Biochemist: The target is a STAS domain-containing protein from Actinoplanes, possibly just one domain of it, and the binder is a 63-residue minibinder.

Target sequence: MVAEHPYRLRLGRVDVPDDFFRDGVAATVTDDSGTVVLVVSRRAETRNGDGASAAPLAVVTAEGDLDRDTVALLRHALIQALDDGGPVCCDLARVTFFGAAAANLAFHAHARATTAGQQFLLRGATATTRRVLDAVDPSRILQRS

Starting binder: MIDVEVTRRGNRLTVTRGDSSVTVSAKSPSKRERVEREALAYASEFFMSPPRTRPLFITITIN

Predicted complex (target, then binder):
């Protein structure tokens, strides 16, 4: 109930902690009208039962608008998932706007995964998102499913 | 380096810069230090990004 005394702080760049954006983390972006414009969440997905798989798939799900204003939240979650060291999927099925900032993030995540020998894939792109991806990625560098 | 204002209310921490904010909260008061770490980490990334076109309010809830 009672707020502690506010204080001012100078922030520099801060490394992402190992356990950031894991089980039970729910993250939203809300605009000044009170509208939720993006939701980002993460879940683990079991890949198979044959004993060939070492790590579950980390699925980062975005719902809503991915533009220059909102994309940082998704970036944070994707980088955290990649830093955990297993395979990562970005689920785009409920993305309503996929702009240039989102495409740039996808390429950045791909490059980071390639350097680390990890799998990174996109899932569920809708027709409008697919049109953007086809325009920016004609060589199909980004793995899609 | 950026200047921000930090306000804590129990196990909720809000980092404010200009007309935007990042709030991290946890259901358990035992996670007070984690709330602070995560709030400062995300606020650093969010506020050190290129300028936004509108005020935004980020809310992160941890278990």
């Amino acid at each position: 109930m009672v707020a502690e005394h506010p204080y001012r702080l100078r922030l520099g760049r801060v490394d992402v902690p190992d356990d950031f954006f894991r089980d039970g983390v729910a993250a939203t972006v809300t605009d000044d009208s009170g509208t939720v414009v993006l939701v980002v969440s993460r879940r683990a997905e079991t890949r198979n039962g044959d004993g060939a798989s070492a790590a579950p798939l980390a699925v980062v799900t975005a719902e809503g608008d991915l533009d220059r204003d909102t994309v940082a939240l998704l970036r944070h979650a994707l980088i955290q998932a990649l830093d955990d060291g297993g395979p990562v999927c970005c689920d785009l099925a409920r993305v309503t706007f996929f702009g240039a900032a989102a495409a740039n993030l996808a390429f950045h995540a791909h490059a980071r995964a390639t350097t680390a020998g990890q799998q990174f894939l996109l899932r569920g792109a809708t027709a409008t998102t697919r049109r953007v991806l086809d325009a920016v990625d004609p060589s199909r560098i980004l793995q899609r499913s | 380096m950026i200047d921000v204002e930090v306000t804590r209310r129990g196990n909720r921490l809000t980092v404010t810069r200009g007309d935007s904010s990042v709030t991290v909260s946890a259901k358990s008061p035992s996670k007070r230090e984690r709330v602070e770490r995560e709030a400062l980490a995300y606020a650093s990334e969010f506020f050190m990004s290129p300028p936004r076109t509108r005020p935004l309010f980020i809310t992160i809830t941890i278990n």

Where do they meet?

Structural biologist: Binder strands pair with the target strands around L9 and T28, while a binder helix lies against target V14, F20 and H76. A binder loop reaches the acidic target residues D67 and D69. All structures and binding outcomes here are computed predictions, not measurements.

Biochemist: The first trial mutates the binder with E45S and I60Y. What happens?

Structural biologist: Predicted affinity falls sharply, and the binder has no reliable placement. Its helix residue E45 had hydrogen-bonded to target H76, and its strand residue I60 lay against target F20 and A27. Serine may be too short and tyrosine too bulky, but their effects can't be separated.

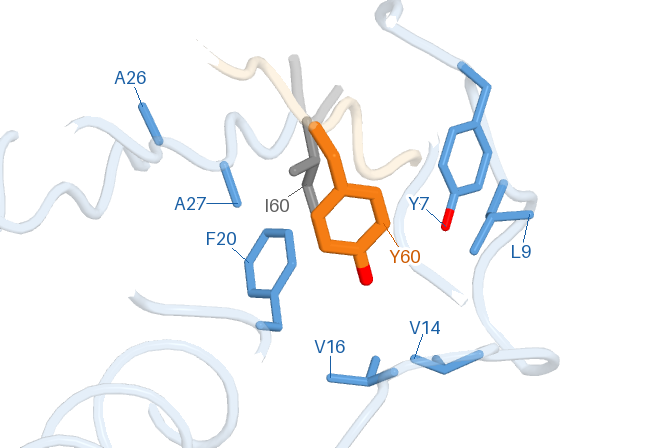
I60Y near target F20 and A27, with the old side chain gray, the new one orange and target residues blue. Here and below, any dashes link polar atoms that lie close in one sampled model; the text goes by what most predictions agree on, which may be fewer bonds.

Biochemist: Again from the start, what about M48L and S49Y, in the loop after the helix?

Structural biologist: They are predicted to strengthen binding, and both are carried forward. Leucine keeps methionine's contact with target G12 but drops R13. Serine only grazed target A72 and R75, and tyrosine finds no steady partner. The binder also loses its R37 salt bridge and E45 hydrogen bond, so the contacts don't explain the gain.

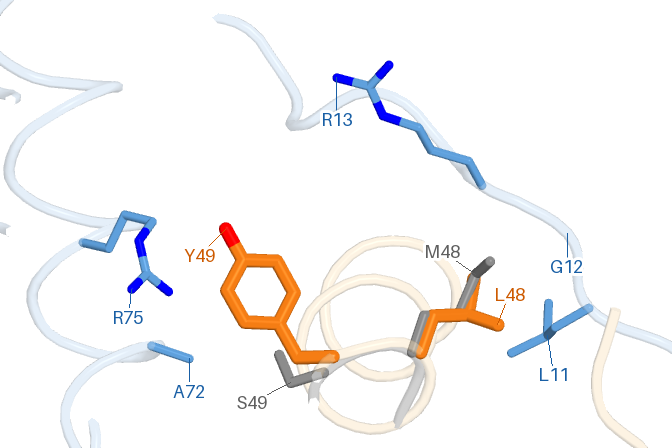
M48L and S49Y with target G12, R13, A72 and R75.

Biochemist: Next come two strand mutations, V4I and F57Y.

Structural biologist: That pair is computed to be unfavorable against the best design so far. Both keep their backbone pairing, position 4 with target L9 and position 57 with target T30, and the same neighbors. Binder A41 loses target V14, so the larger side chains may shift the fit slightly.

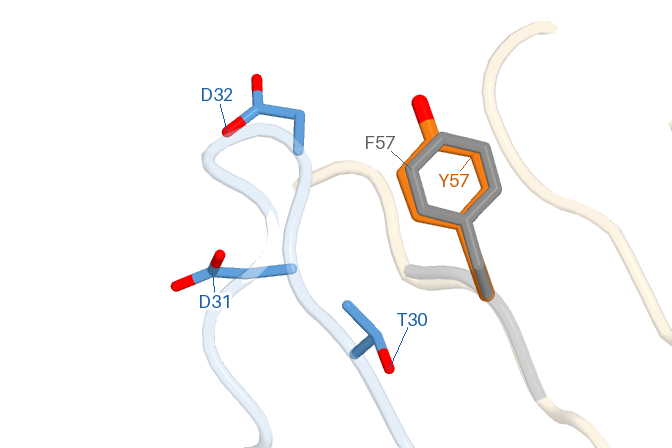
F57Y beside target T30, D31 and D32.

Biochemist: How do T7R, R17D and R34E fare together?

Structural biologist: They are predicted to be very damaging, leaving the binding mode uncertain. Binder T7 only brushed target E4 and P6, R34 on the helix brushed target D19, and R17 had no steady contact. Such marginal contacts don't explain the loss, though altered charges could disturb the binder's own fold.

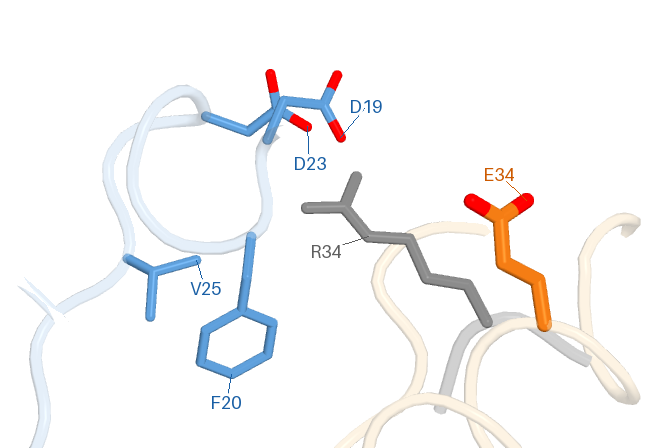
R34E laid onto the earlier design's pose, near target D19, F20 and D23.

Biochemist: And R9E with F57H, on separate strands?

Structural biologist: Predicted affinity is about unchanged, so neither is kept. Position 9 lets go of target A3, and histidine loses phenylalanine's backbone pairing with target T30 and its contacts with D31 and D32. The contacts don't reveal why that costs so little.

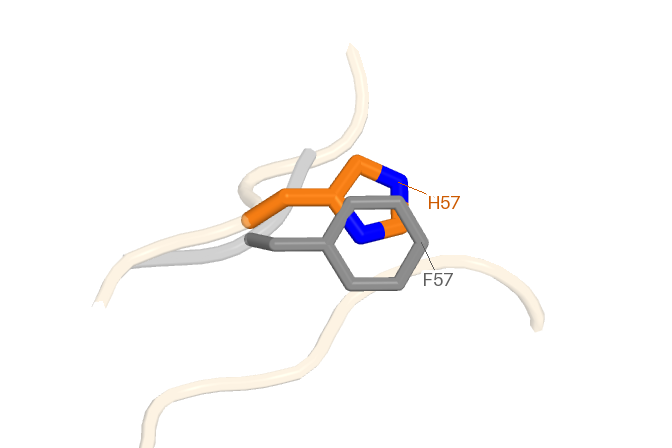
F57H, with the old binder laid onto the new pose and no target residue close enough to draw.

Biochemist: The next trial combines R34E, R52P and I58V.

Structural biologist: Predicted affinity rises, making this the best design so far. Binder E34 only skims target D19, P52 keeps arginine's contact with target D69, and the smaller V58 loosens its contact with target V29. Proline might stiffen the loop in a useful shape, but no mutation is isolated. Evidently R34E can be accommodated, despite the earlier triple mutant.

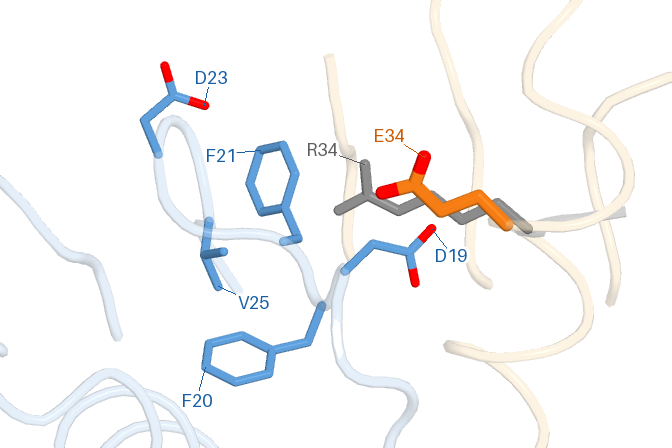
R34E near target D19, F20 and D23.

Biochemist: What follows from P52K and L56A?

Structural biologist: The pair is predicted to weaken binding greatly, and no dependable complex emerges. Binder P52 rested on target D69, while L56, on the adjoining strand, nestled among target V29, D31 and D69. Alanine probably leaves a gap, and lysine frees the loop's backbone; either could outweigh any attraction to the aspartates.

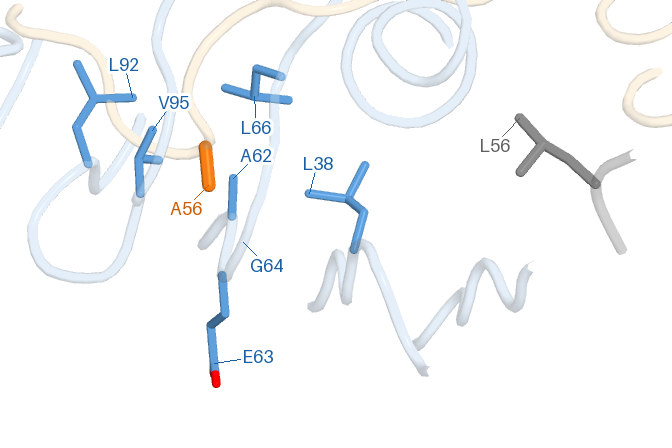
L56A laid onto the earlier design's pose, with target L38, A62, L66 and L92.

Biochemist: Suppose we add acidic residues with R8D and Y42E.

Structural biologist: They are predicted to be tolerated, with no real gain, and aren't retained. On the helix, E42 keeps tyrosine's contact with target H76 and adds a hydrogen bond to it. On the first strand, D8 loses backbone pairing with target E4, and binder R32 loses its salt bridge there. Gains and losses may cancel.

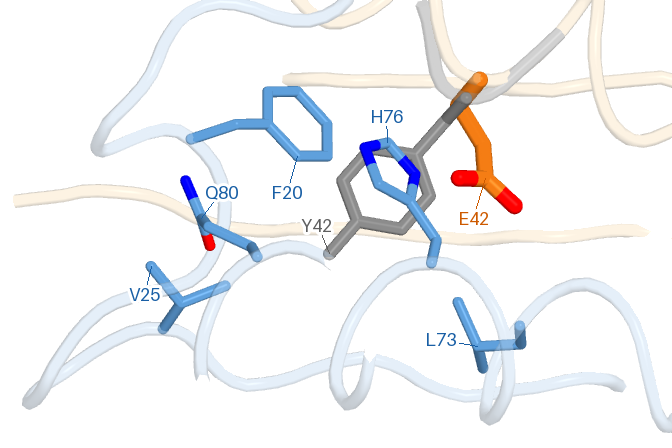
Y42E with target F20, L73, H76 and Q80.

Biochemist: What about R9E with Y42L?

Structural biologist: This combination is computed to be favorable and becomes the best design so far. Binder E9 keeps target A3 but leaves M1, and L42 still rests against target H76. Binder A41 now meets target V14 and P17, and binder T59 gains a hydrogen bond to target T28. A compact leucine may let the helix settle better, although R9E could contribute.

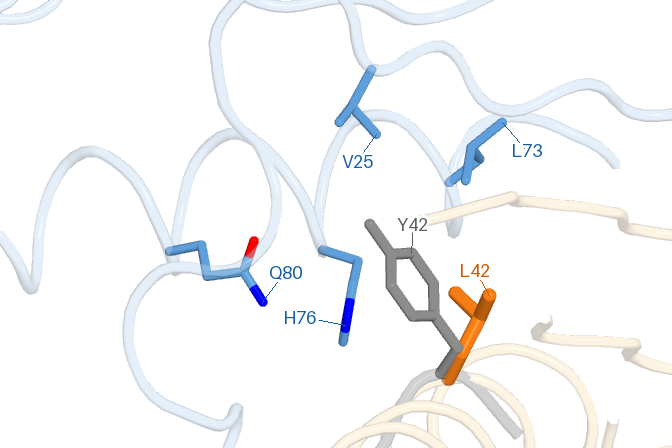
Y42L with target V25, L73, H76 and Q80.

Biochemist: Now the reversion L42Y, plus T61F on the last strand.

Structural biologist: Predicted affinity falls. Tyrosine reaches target A72 and L73 as well as H76, hydrogen-bonding to the L73 backbone, and F61 pairs with target A26, which threonine only grazed. Yet binder T59 loses its hydrogen bond to target T28. More contacts need not mean a better fit.

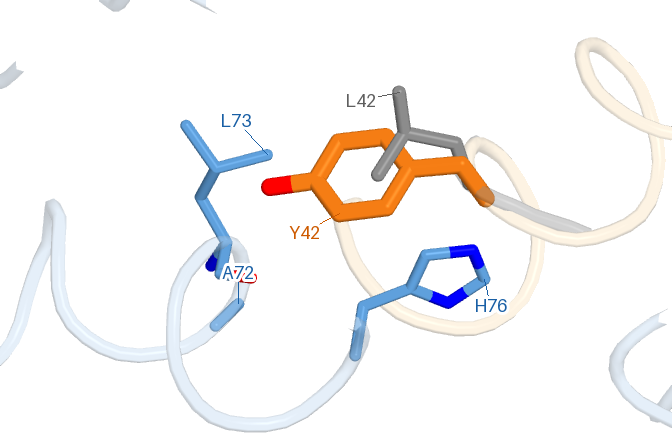
L42Y against target A72, L73 and H76.

Biochemist: And if T61F comes with D19R instead?

Structural biologist: The computed effect is neutral, so the design stays as it is. Binder R19 forms a new loop salt bridge to target D32, perhaps too exposed to matter. F61, like threonine, only skims target V25 and A26. That makes tyrosine the likelier cause of the previous decline.

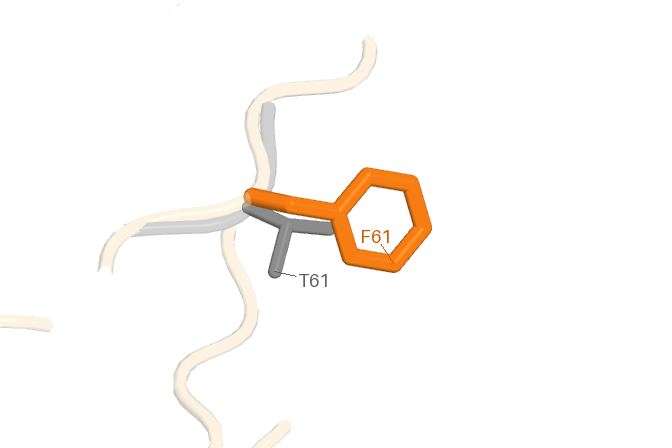
T61F, with no target residue close enough to draw.

Biochemist: What do E38I and L42Y do to the helix?

Structural biologist: They are predicted to weaken binding. Binder E38 lay against target P17, F20 and H76 and hydrogen-bonded to H76 and Q80. Isoleucine cannot make those bonds and keeps only F20. Tyrosine again reaches target L73, and the binder's T59 hydrogen bond again disappears. Either mutation could be costly.

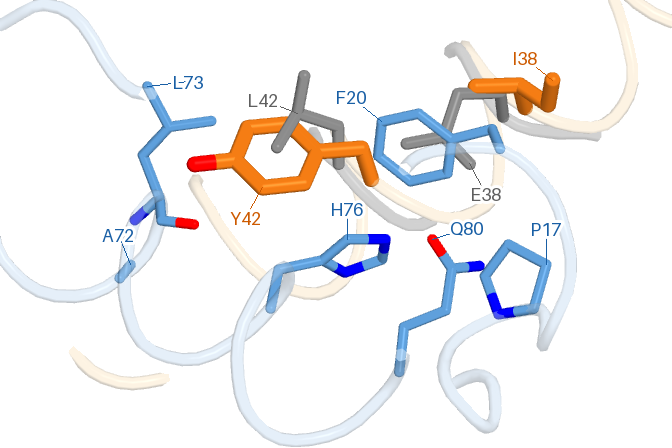
L42Y and E38I with target P17, F20, L73, H76 and Q80.

Biochemist: Next are D3S and V6A on the first strand, with A43P in the helix.

Structural biologist: Predicted affinity drops steeply. Serine gives up the salt bridge to target R10, and alanine keeps its pairing with target Y7 but no longer reaches L9. Binder position 43, which had grazed target L11, now meets V16, F20 and H76. Since proline disrupts helices, that suggests a distorted arrangement.

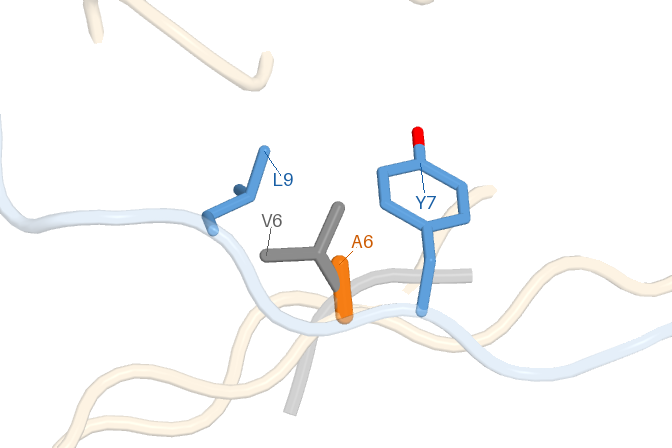
V6A beside target Y7 and L9.

Biochemist: How does the set L42Y, F57H and T61F compare?

Structural biologist: It is computed to be unfavorable. Binder H57 keeps its pairing with target T30, trading phenylalanine's packing for a hydrogen bond to target D32. F61 pairs with target A26, and Y42 bonds to the target L73 backbone. Every reversion to tyrosine has accompanied a decline and loss of the binder's T59 hydrogen bond, implicating it without isolating it.

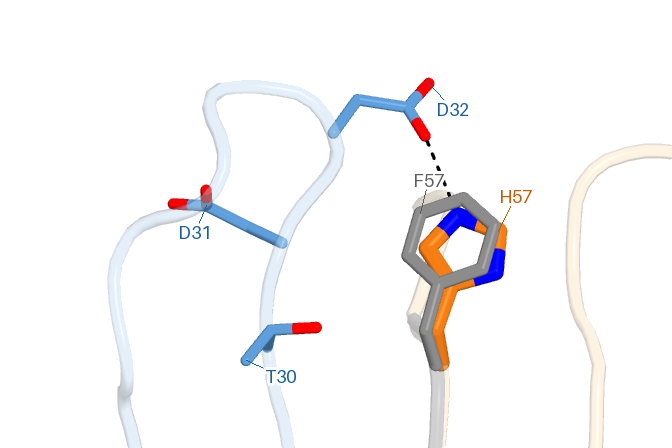
F57H beside target T30, D31 and D32.

Biochemist: What about A43G with T59V?

Structural biologist: These are predicted to be tolerated, but bring no advantage and aren't kept. Glycine, like alanine, only brushes target L11. Valine preserves backbone pairing with target T28 but lacks threonine's hydroxyl for the side-chain hydrogen bond. That bond seems dispensable, so its loss alone probably doesn't explain the tyrosine results.

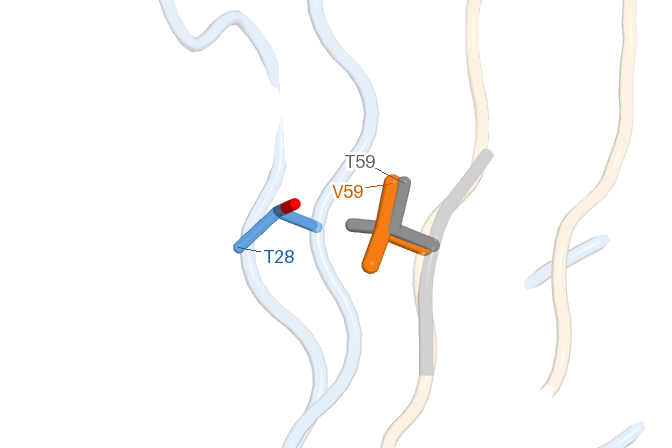
T59V opposite target T28.

Biochemist: Take R37I, P52R and F57Y together.

Structural biologist: They are predicted to be strongly damaging. Binder position 37 still only grazes target P17, Y57 keeps phenylalanine's contacts, and R52 adds a hydrogen bond to the target D69 backbone. Elsewhere, binder A41, E45 and P55 lose target V14, R75 and D32, respectively. Removing proline may unsettle the loop, though F57Y also appeared in an earlier decline.

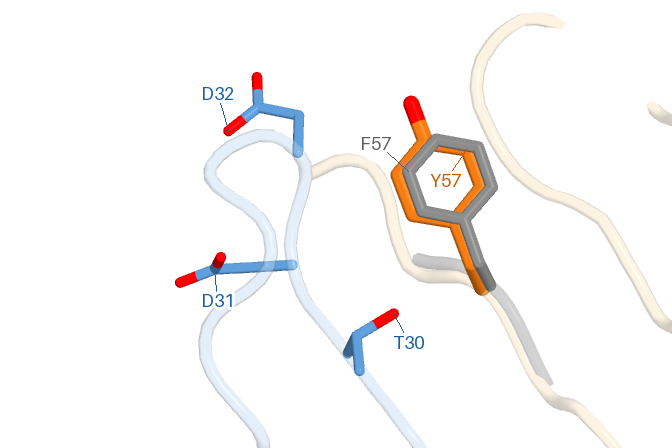
F57Y alongside target T30, D31 and D32.

Biochemist: And the strand mutations T7F and V58Q?

Structural biologist: Predicted affinity falls a long way. Phenylalanine covers target A3, E4 and P6, where threonine merely brushed P6, and glutamine presses against target V29. Meanwhile binder P52 loses target D69, and binder E45 loses target R75. A polar glutamine may sit poorly by the nonpolar V29, but phenylalanine could share the blame.

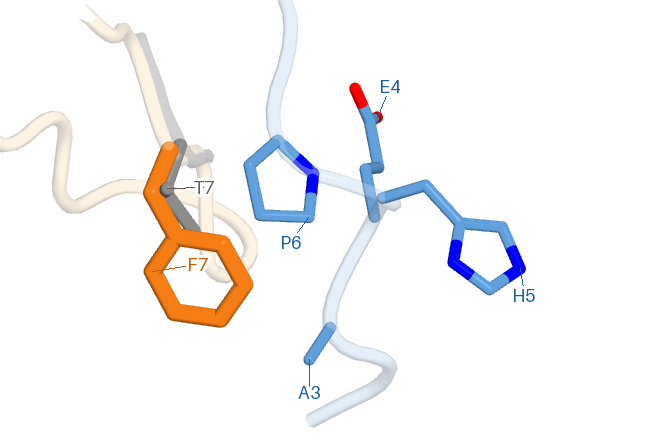
T7F near target A3, E4, H5 and P6.

Biochemist: Which design is best overall?

Structural biologist: The one carrying R9E, R34E, Y42L, M48L, S49Y, R52P and I58V. It is predicted to bind far better than the start, with a confidently modelled interface.

Final binder: MIDVEVTREGNRLTVTRGDSSVTVSAKSPSKREEVEREALALASEFFLYPPPTRPLFVTITIN

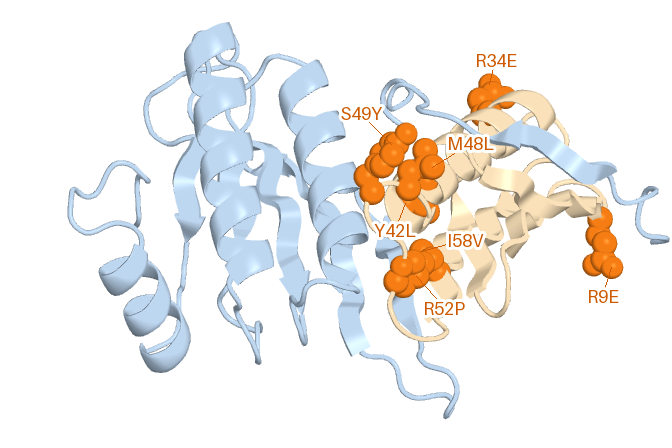
The whole final complex, with the target pale blue, the binder pale orange and side chains that differ from the start as orange spheres.

Biochemist: So what does this target want from a binder?

Structural biologist: The predictions favor backbone pairing along both target strands, through binder positions 2, 4, 6 and 8, and 57 and 59. They favor nonpolar side chains facing the target: binder V4, V6 and L40 at target L9, binder A41 at target V14 and P17, binder L56 at target V29, and binder I60 at target F20.

Polar partners complete the modelled interface. Binder D3 meets target R10, binder E38 meets target H76 and Q80, binder E45 meets target R75, and binder R54 meets target D67 and D69. Leucine appears preferable to tyrosine at binder position 42, and proline to a basic residue at 52.

Because mutations always came in groups, the cautions are inferences. The predictions argue against shrinking binder V6 or L56, stripping charge from D3, E38 or E45, putting proline in the helix, or placing glutamine at 58 or tyrosine at 57 or 60.